The target is a DUF4062 domain-containing protein from Bacteroidota.

Target sequence: MPAEAPIKIMLSSTVYGNQHNIESLYAILTGYGYKVLCSHKGTIYNIPGKSPEESCLAAVEECDFFLGIIFPYYGSGITHKEFERAVALNKPRGFLAHAHIPFLRTLLKQFMYDGNGDRTSFKLDKKTTVLDSLNVIDMYNLAVGDGKPLDKRIWAQEFTKYEVDGADFVRTQFEDVERFSNDLKALKNGK

Starting nanobody, numbered sequentially rather than by an antibody scheme: DVQLVESGGGLVQPGGSLRLSCAASGDISKIQIYGWYRQAPGKQRELVATIRSNGNTDYADSVKGRFTISRDNAKNTVYLQMNSLRPEDTAVYYCNASNTFFPLRQSGYWGQGTLVTVSS

Predicted starting complex, target first:
Amino acid sequence: MPAEAPIKIMLSSTVYGNQHNIESLYAILTGYGYKVLCSHKGTIYNIPGKSPEESCLAAVEECDFFLGIIFPYYGSGITHKEFERAVALNKPRGFLAHAHIPFLRTLLKQFMYDGNGDRTSFKLDKKTTVLDSLNVIDMYNLAVGDGKPLDKRIWAQEFTKYEVDGADFVRTQFEDVERFSNDLKALKNGK
Amino acid sequence: DVQLVESGGGLVQPGGSLRLSCAASGDISKIQIYGWYRQAPGKQRELVATIRSNGNTDYADSVKGRFTISRDNAKNTVYLQMNSLRPEDTAVYYCNASNTFFPLRQSGYWGQGTLVTVSS
């Protein structure tokens, strides 16, 4: 029985069109005994004199583990900033991504990036039903550590329908709280 | 539980080739990623190559173009084909398997290792 404070998980994802999936994930993780920081559920404390964005970024700093879910919808860019903060702070972190994202990344790579790995001026002229912004691919690259040495990279678990294959992967990662806690401690100690 | 058994190590001359095998058994249906690590005397263990369940592969810069990781699903075996071997490749090579966010670290399953010596 844990007598200590619950592990804090920052849940970072765009919500548009996926509210049910995010709410289900929140319920599952809280049911296991984690404290979930998620602005969608109002669990991030608003700090007087700070923007909602500043409060979300402070929550990234506070969390023990950062869980990012990359849907093919970029939103306002706040999720991307949360990813940037988590990576910059070297937070223990894990990602899931809709399978279209790494597929489109492979397809569009030669247009989006030059020989130095810098973004070109390539743009989508119109939104598509598959991907609303190329910025989602930039967010994915950040999450997986694209361009970094192999031992610094992190994979994002792919899903095609979150409530089916994505949710199953999440359960396997978190349902054994003691195992997850031990893995998290080992990661921090091993650097 | 998962058991990993490495084989195929040995003594080889510079420029030679070896193929390492990692036979996986047990509860392997949930494994998401396999990796090869190596540890040279007096050095820290380093990641060499990975293969994911979807077939995607990645390599350390020091071995890219010389080593190939592959997988035979029917035999539940992961291979590391090592070509153009150099004395610097001398190490104990370890297979690792994981089904968690914390892959390729202490939380995965490890084999006992197989020694590769590249020497004239």
């Amino acid at each position: 029985m844990p007598a200590e404070a619950p592990i804090k998980i920052m849940l970072s994802s765009t919500v548009y069109g996926n509210q049910h999936n995010i709410e289900s994930l929140y319920a599952i993780l809280t049911g296991y005994g984690y404290k979930v920081l998620c602005s969608h559920k109002g669990t991030i404390y608003n700090i007087p004199g700070k923007s909602p964005e500043e409060s979300c970024l402070a929550a990234v700093e506070e969390c023990d583990f950062f869980l990012g879910i990359i849907f093919p919808y970029y939103g306002s860019g706040i999720t991307h900033k949360e990813f940037e903060r988590a990576v910059a702070l070297n937070k223990p972190r894990g990602f899931l991504a809709h399978a279209h994202i790494p597929f489109l990344r492979t397809l569009l790579k030669q247009f989006m990036y030059d020989g130095n790995g810098d973004r070109t001026s390539f743009k989508l002229d119109k939104k598509t039903t598959v991907l609303d912004s190329l910025n989602v691919i930039d967010m994915y690259n950040l999450a997986v550590g694209d361009g970094k040495p192999l031992d610094k990279r992190i994979w994002a678990q792919e899903f095609t329908k979150y409530e089916v294959d994505g949710a199953d992967f999440v359960r396997t990662q978190f349902e054994d709280v003691e195992r997850f806690s031990n893995d998290l401690k080992a990661l921090k100690n091993g650097k | 539980d998962v058991q990993l058994v490495e084989s195929g190590g040995g003594l080889v001359q510079p420029g030679g080739s070896l193929r390492l095998s990692c036979a996986a058994s047990g509860d392997i249906s949930k494994i998401q990623i396999y990796g090869w690590y190596r540890q040279a005397p007096g050095k820290q263990r380093e990641l060499v190559a990975t293969i994911r369940s979807n077939g995607n592969t990645d390599y350390a810069d020091s071995v890219k173009g010389r080593f190939t990781i592959s997988r035979d699903n029917a035999k539940n075996t992961v291979y590391l084909q090592m070509n153009s071997l150099r004395p610097e490749d001398t190490a104990v090579y370890y297979c690792n398997a994981s089904n968690t966010f914390f892959p390729l670290r202490q939380s995965g399953y490890w084999g006992q290792g197989t020694l590769v010596t590249v020497s004239s």

All structures and binding effects here are computed predictions, and none has been measured.

## Variant 1: CDR2 and CDR3

I'd call Y59->H, N99->D and F102->I neutral for predicted binding. In CDR3, D99 adds a salt bridge to target R179, but the smaller I102 keeps only target F180 and D183, losing F65, L184 and L187. H59 in CDR2 remains peripheral. Gains and losses may cancel, and the start remains the best design so far.

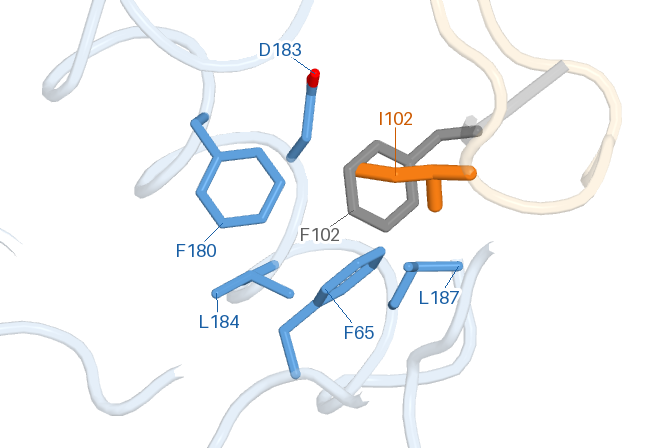
F102->I beside target F65, F180 and L187, with the old side chain gray, the new one orange and target residues blue. These views use one predicted model apiece and draw its polar contacts as dashes; some don't hold up in repeat predictions, and the text doesn't count them.

## Variant 2: Changing charges

With D58->E, F102->K and R105->M in place, the binder is predicted to bind worse. Originally, D58 pairs with target R153, F102 covers a largely hydrophobic patch, and R105 leans on target L187. Lysine seems ill suited to that patch, but the variant cannot be placed reliably, so the cause is uncertain.

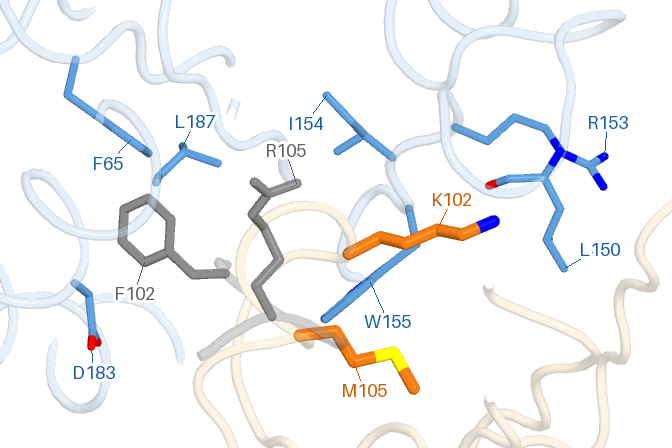
F102->K and R105->M laid onto the earlier pose, near target F65, D183 and L187.

## Variant 3: Position 100

Once T100->N is made, the predicted interaction is preserved. Both small polar side chains only graze target W155, Q173, R179 and D183, so little seems to depend on the choice in this pose.

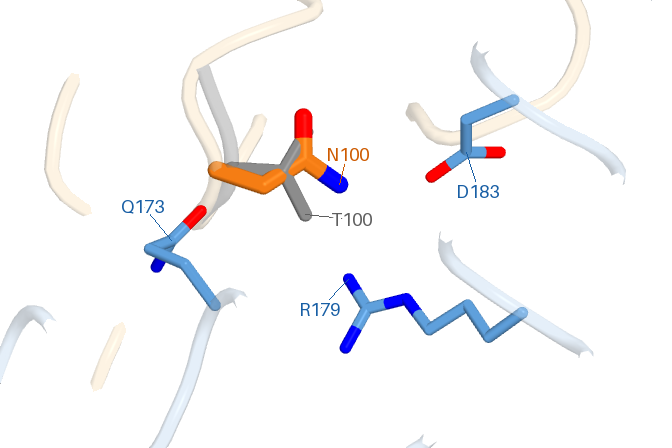
T100->N near target Q173, R179 and D183.

## Variant 4: Tryptophan at 102

Carrying R52->Q, F102->W and P103->L, the binder is expected to bind no differently from the best design so far. Q52 keeps the contact with target W155. W102 holds target F65 and F180, while L103 takes over D183 and L187. Binder F101 gains target W155 but loses F65, L67 and L96, so contacts are mostly redistributed.

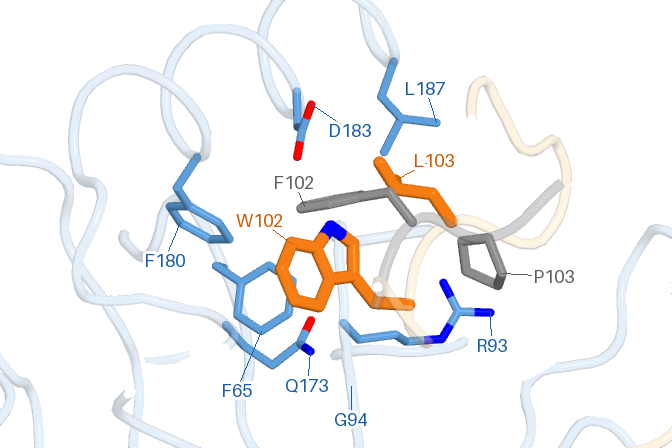
F102->W and P103->L near target F65, F180 and L187.

## Variant 5: The CDR3 tip

I'd call F101->R, F102->L and P103->R a heavy loser for predicted binding. F101 normally fills a target pocket lined by F65, L67, G94, F95, L96, F169, Q173 and F174. Burying a charge among these mostly nonpolar residues would be costly. That is my inference, since three substitutions arrive together and no dependable pose emerges.

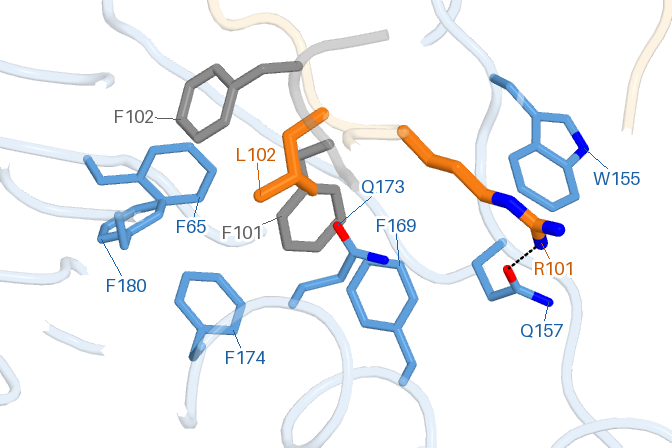
F101->R and F102->L with target F65, F169, F174 and F180.

## Variant 6: Two tyrosines

With F101->Y, F102->Y and S107->N in place, predicted binding is worse. S107 only brushes target D183, whereas both phenylalanines sit against greasy surfaces, where an added hydroxyl may lack a partner. The variant's placement is too uncertain to check this.

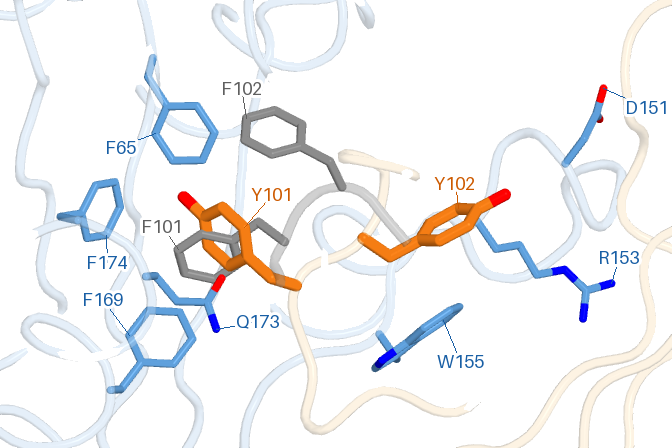
F101->Y and F102->Y with target F65, W155, F169 and F174.

## Variant 7: CDR1 and late CDR3

Once I33->R, R105->K and S107->A are made, the modelled interaction is about as strong as before. R33 gives up target W155, K105 moves from target L187 to K191, and A107 has no lasting contact. Binder L104 picks up target D183 and L187, perhaps compensating.

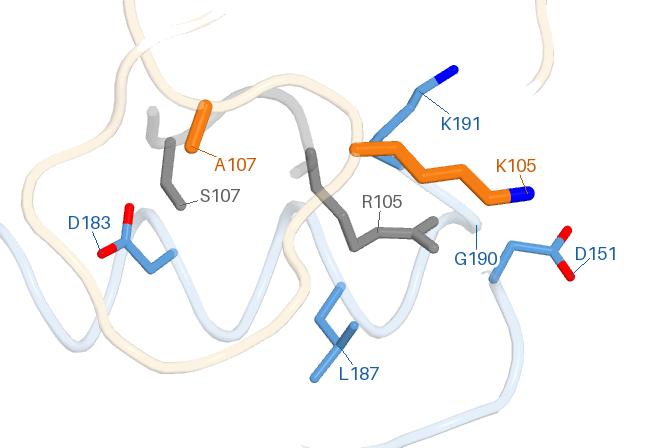
R105->K and S107->A near target D183, L187 and K191.

## Variant 8: Methionine at 101

Carrying Y59->H, F101->M and Q106->L, the binder is predicted to be weaker than the best design so far. No trustworthy pose is available. Y59 and Q106 were marginal contacts, and H59 was tolerated in variant 1, so I suspect that flexible methionine fills the pocket less well than a flat ring.

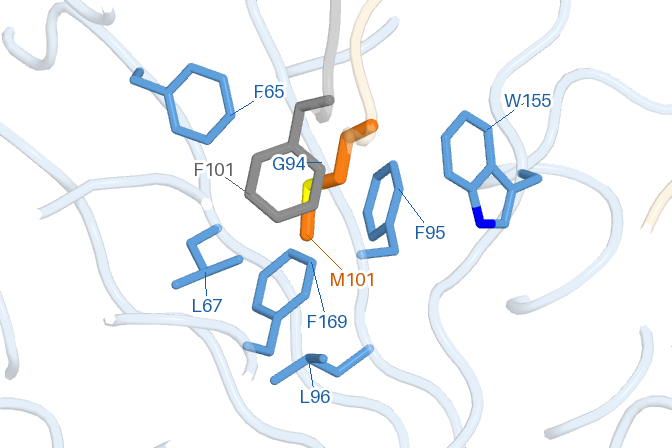
F101->M with target F65, L67, L96 and F169.

## Variant 9: Two leucines

I'd call P103->L and S107->L neutral for predicted binding. P103 had no stable contact, and L103 only skims target K152, R153 and L187. L107 settles against target D183 and L187, but binder F101 loses target L96 and binder F102 loses target L184, possibly offsetting the gain.

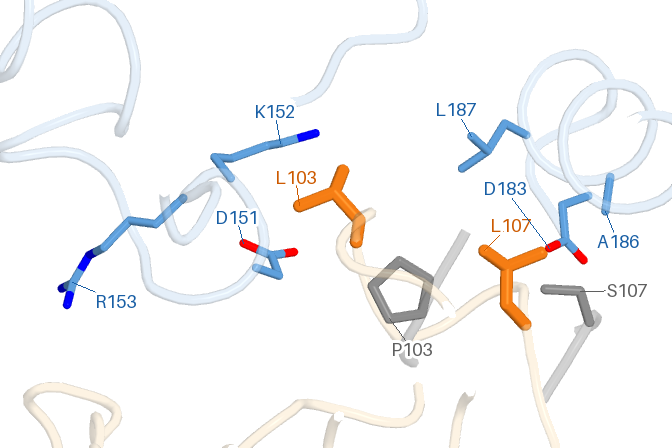
P103->L and S107->L near target R153, D183 and L187, with the old binder laid onto the new pose.

## Variant 10: Positions 33 and 99

With I33->V and N99->R in place, predicted binding stays about the same. The shorter V33 hardly reaches target W155. R99 lies against target R179 despite their like charges. Asparagine, aspartate and arginine at 99 all keep a backbone hydrogen bond to target Q173, which may explain the tolerance.

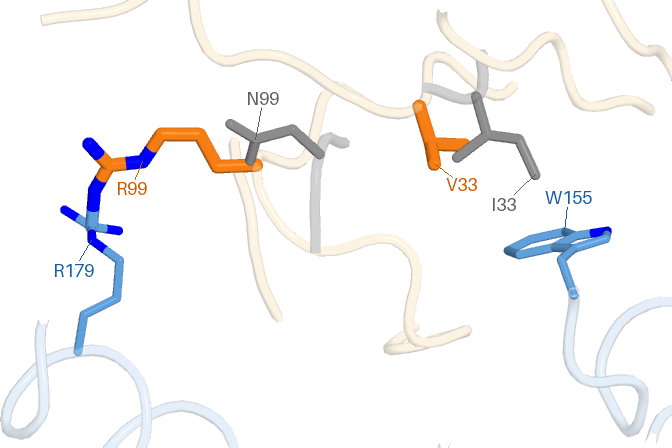
N99->R and I33->V with target R179 and W155.

## Variant 11: Serine at 101

Once F101->S and S107->N are made, the predicted interaction is undermined, and the pose is unreliable. Small, polar serine would leave the target pocket largely empty. Every variant replacing F101 has fared worse, which implicates the ring, although none changes it alone.

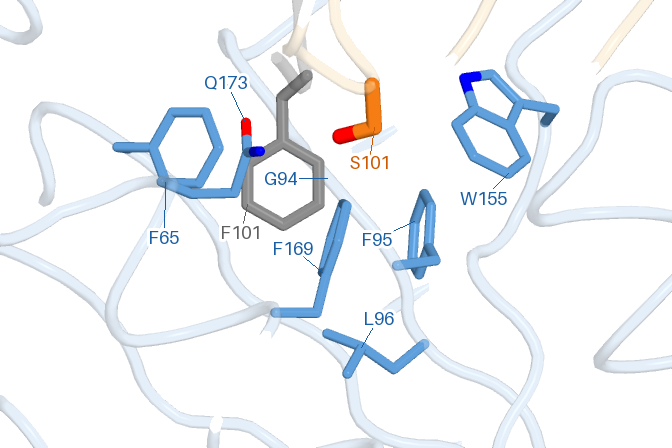
F101->S with target F65, F95, L96 and F169.

## Variant 12: Positions 52, 100 and 102

Carrying R52->T, T100->N and F102->W, the binder is predicted to be stronger, and this becomes the best design so far. The pose shifts, and W102 enters the pocket that F101 occupied. Besides touching the hydrophobic lining, it hydrogen bonds to the backbone of target F95 and W155; phenylalanine's side chain cannot form such bonds.

Binder L104 now covers the outer patch vacated by residue 102, N100 hydrogen bonds to target D183, and T52 keeps target W155. N100 and W102 each appeared in neutral variants, so the credit belongs to the combination.

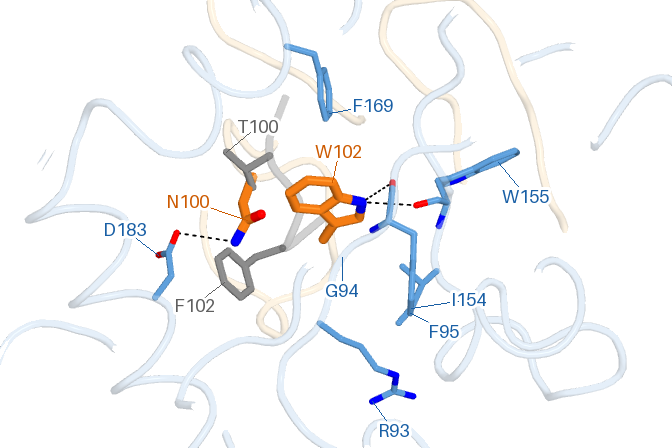
F102->W and T100->N with target F95, W155, F169 and D183.

## Variant 13: Positions 56 and 104

I'd call N56->R and L104->P a winner for predicted binding over variant 12, and both are carried forward. In CDR2, position 56 trades contact with target W155 for a salt bridge to target E158. P104 retains only target L187 from the outer patch, and the pose shifts again, returning W102 to that patch. The new charge pair plausibly helps, but its effect isn't separated from proline's.

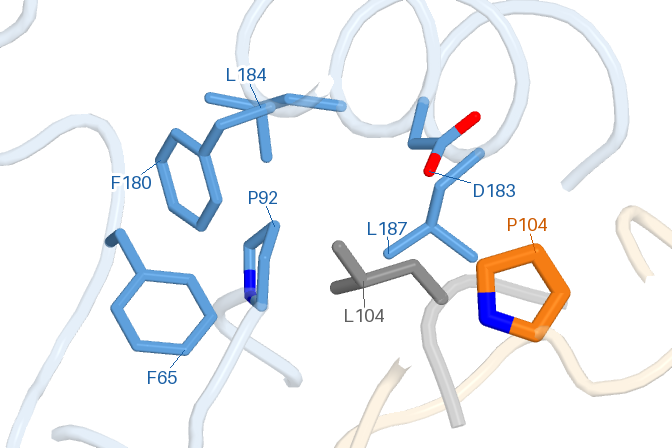
L104->P beside target F65, F180, L184 and L187.

## Variant 14: Phenylalanine at 56

With R56->F in place, the binder is predicted to bind worse than variant 13. The ring rests on target W155 but cannot replace the salt bridge to target E158, and binder N100 loses a hydrogen bond to target R179. This single substitution supports keeping the positive charge.

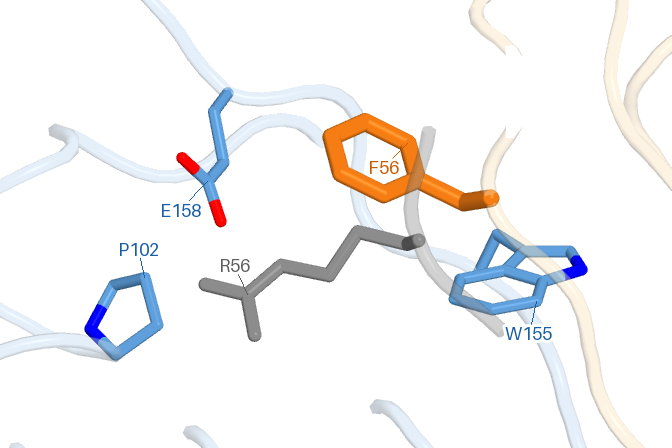
R56->F near target W155 and E158.

## Variant 15: Tyrosine at 102

Once W102->Y is made, the predicted interaction matches that of variant 13, which stays the best design so far. On the outer patch, tyrosine keeps target F65 and F180 and hydrogen bonds to D183, perhaps making up for losing L184 and L187. This doesn't show whether it would suit the pocket.

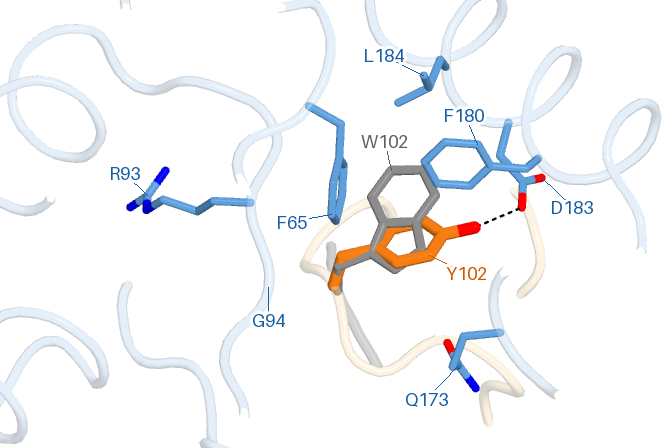
W102->Y near target F65, F180, D183 and L184.

## Variant 16: Leucine at 103

Carrying P103->L, the binder is predicted to be far stronger than variant 13, and the substitution is kept. Position 103 moves from target I154 to L187, and the pose shifts, putting W102 back in the pocket. Binder R56 gains target W155 and a hydrogen bond to the A156 backbone, while binder Q32 loses target W155 and F169.

The same substitution appeared in neutral variants 4 and 9, so its value seems to depend on context. Removing proline's constraint may let this version of the loop seat better.

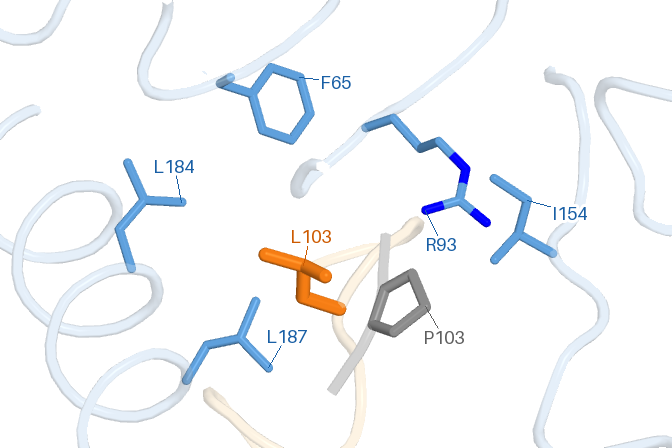
P103->L with target I154, L184 and L187.

## What the target wants

Variant 16 is the best overall, with a confidently modelled interface and far better predicted binding than the start. It carries R52->T, N56->R, T100->N, F102->W, P103->L and L104->P.

Final sequence: DVQLVESGGGLVQPGGSLRLSCAASGDISKIQIYGWYRQAPGKQRELVATITSNGRTDYADSVKGRFTISRDNAKNTVYLQMNSLRPEDTAVYYCNASNNFWLPRQSGYWGQGTLVTVSS

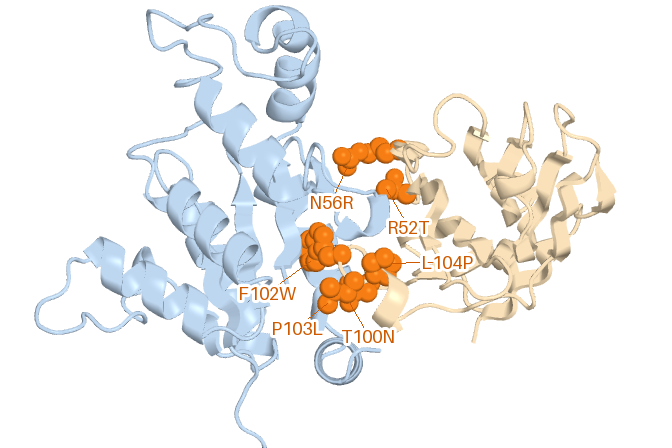
The final complex, with the target pale blue, the binder pale orange and side chains that differ from the start as orange spheres.

The predictions favor an aromatic CDR3 anchor in the target pocket around F65, L67, L96, F169 and F174. In the best design this is W102, which also hydrogen bonds to the target backbone. Binder F101 lies alongside against target W155 and F169, and L103 supplies a hydrophobic contact with target L187.

Around that core, they favor complementary polar groups: binder R56 opposite target E158, binder D58 opposite target R153, and binder N100 and S107 hydrogen bonding to target D183. Binder T50 and T52 rest against target W155, and framework L47 and A60 against target L150. Side chains at binder positions 33 and 99 look forgiving, at least in the starting pose.

The predictions argue against replacing F101, putting positive charges on the CDR3 tip's hydrophobic contacts, or trading R56 for phenylalanine. Because the loop can rearrange, a substitution that looks neutral in one background is worth retesting in another.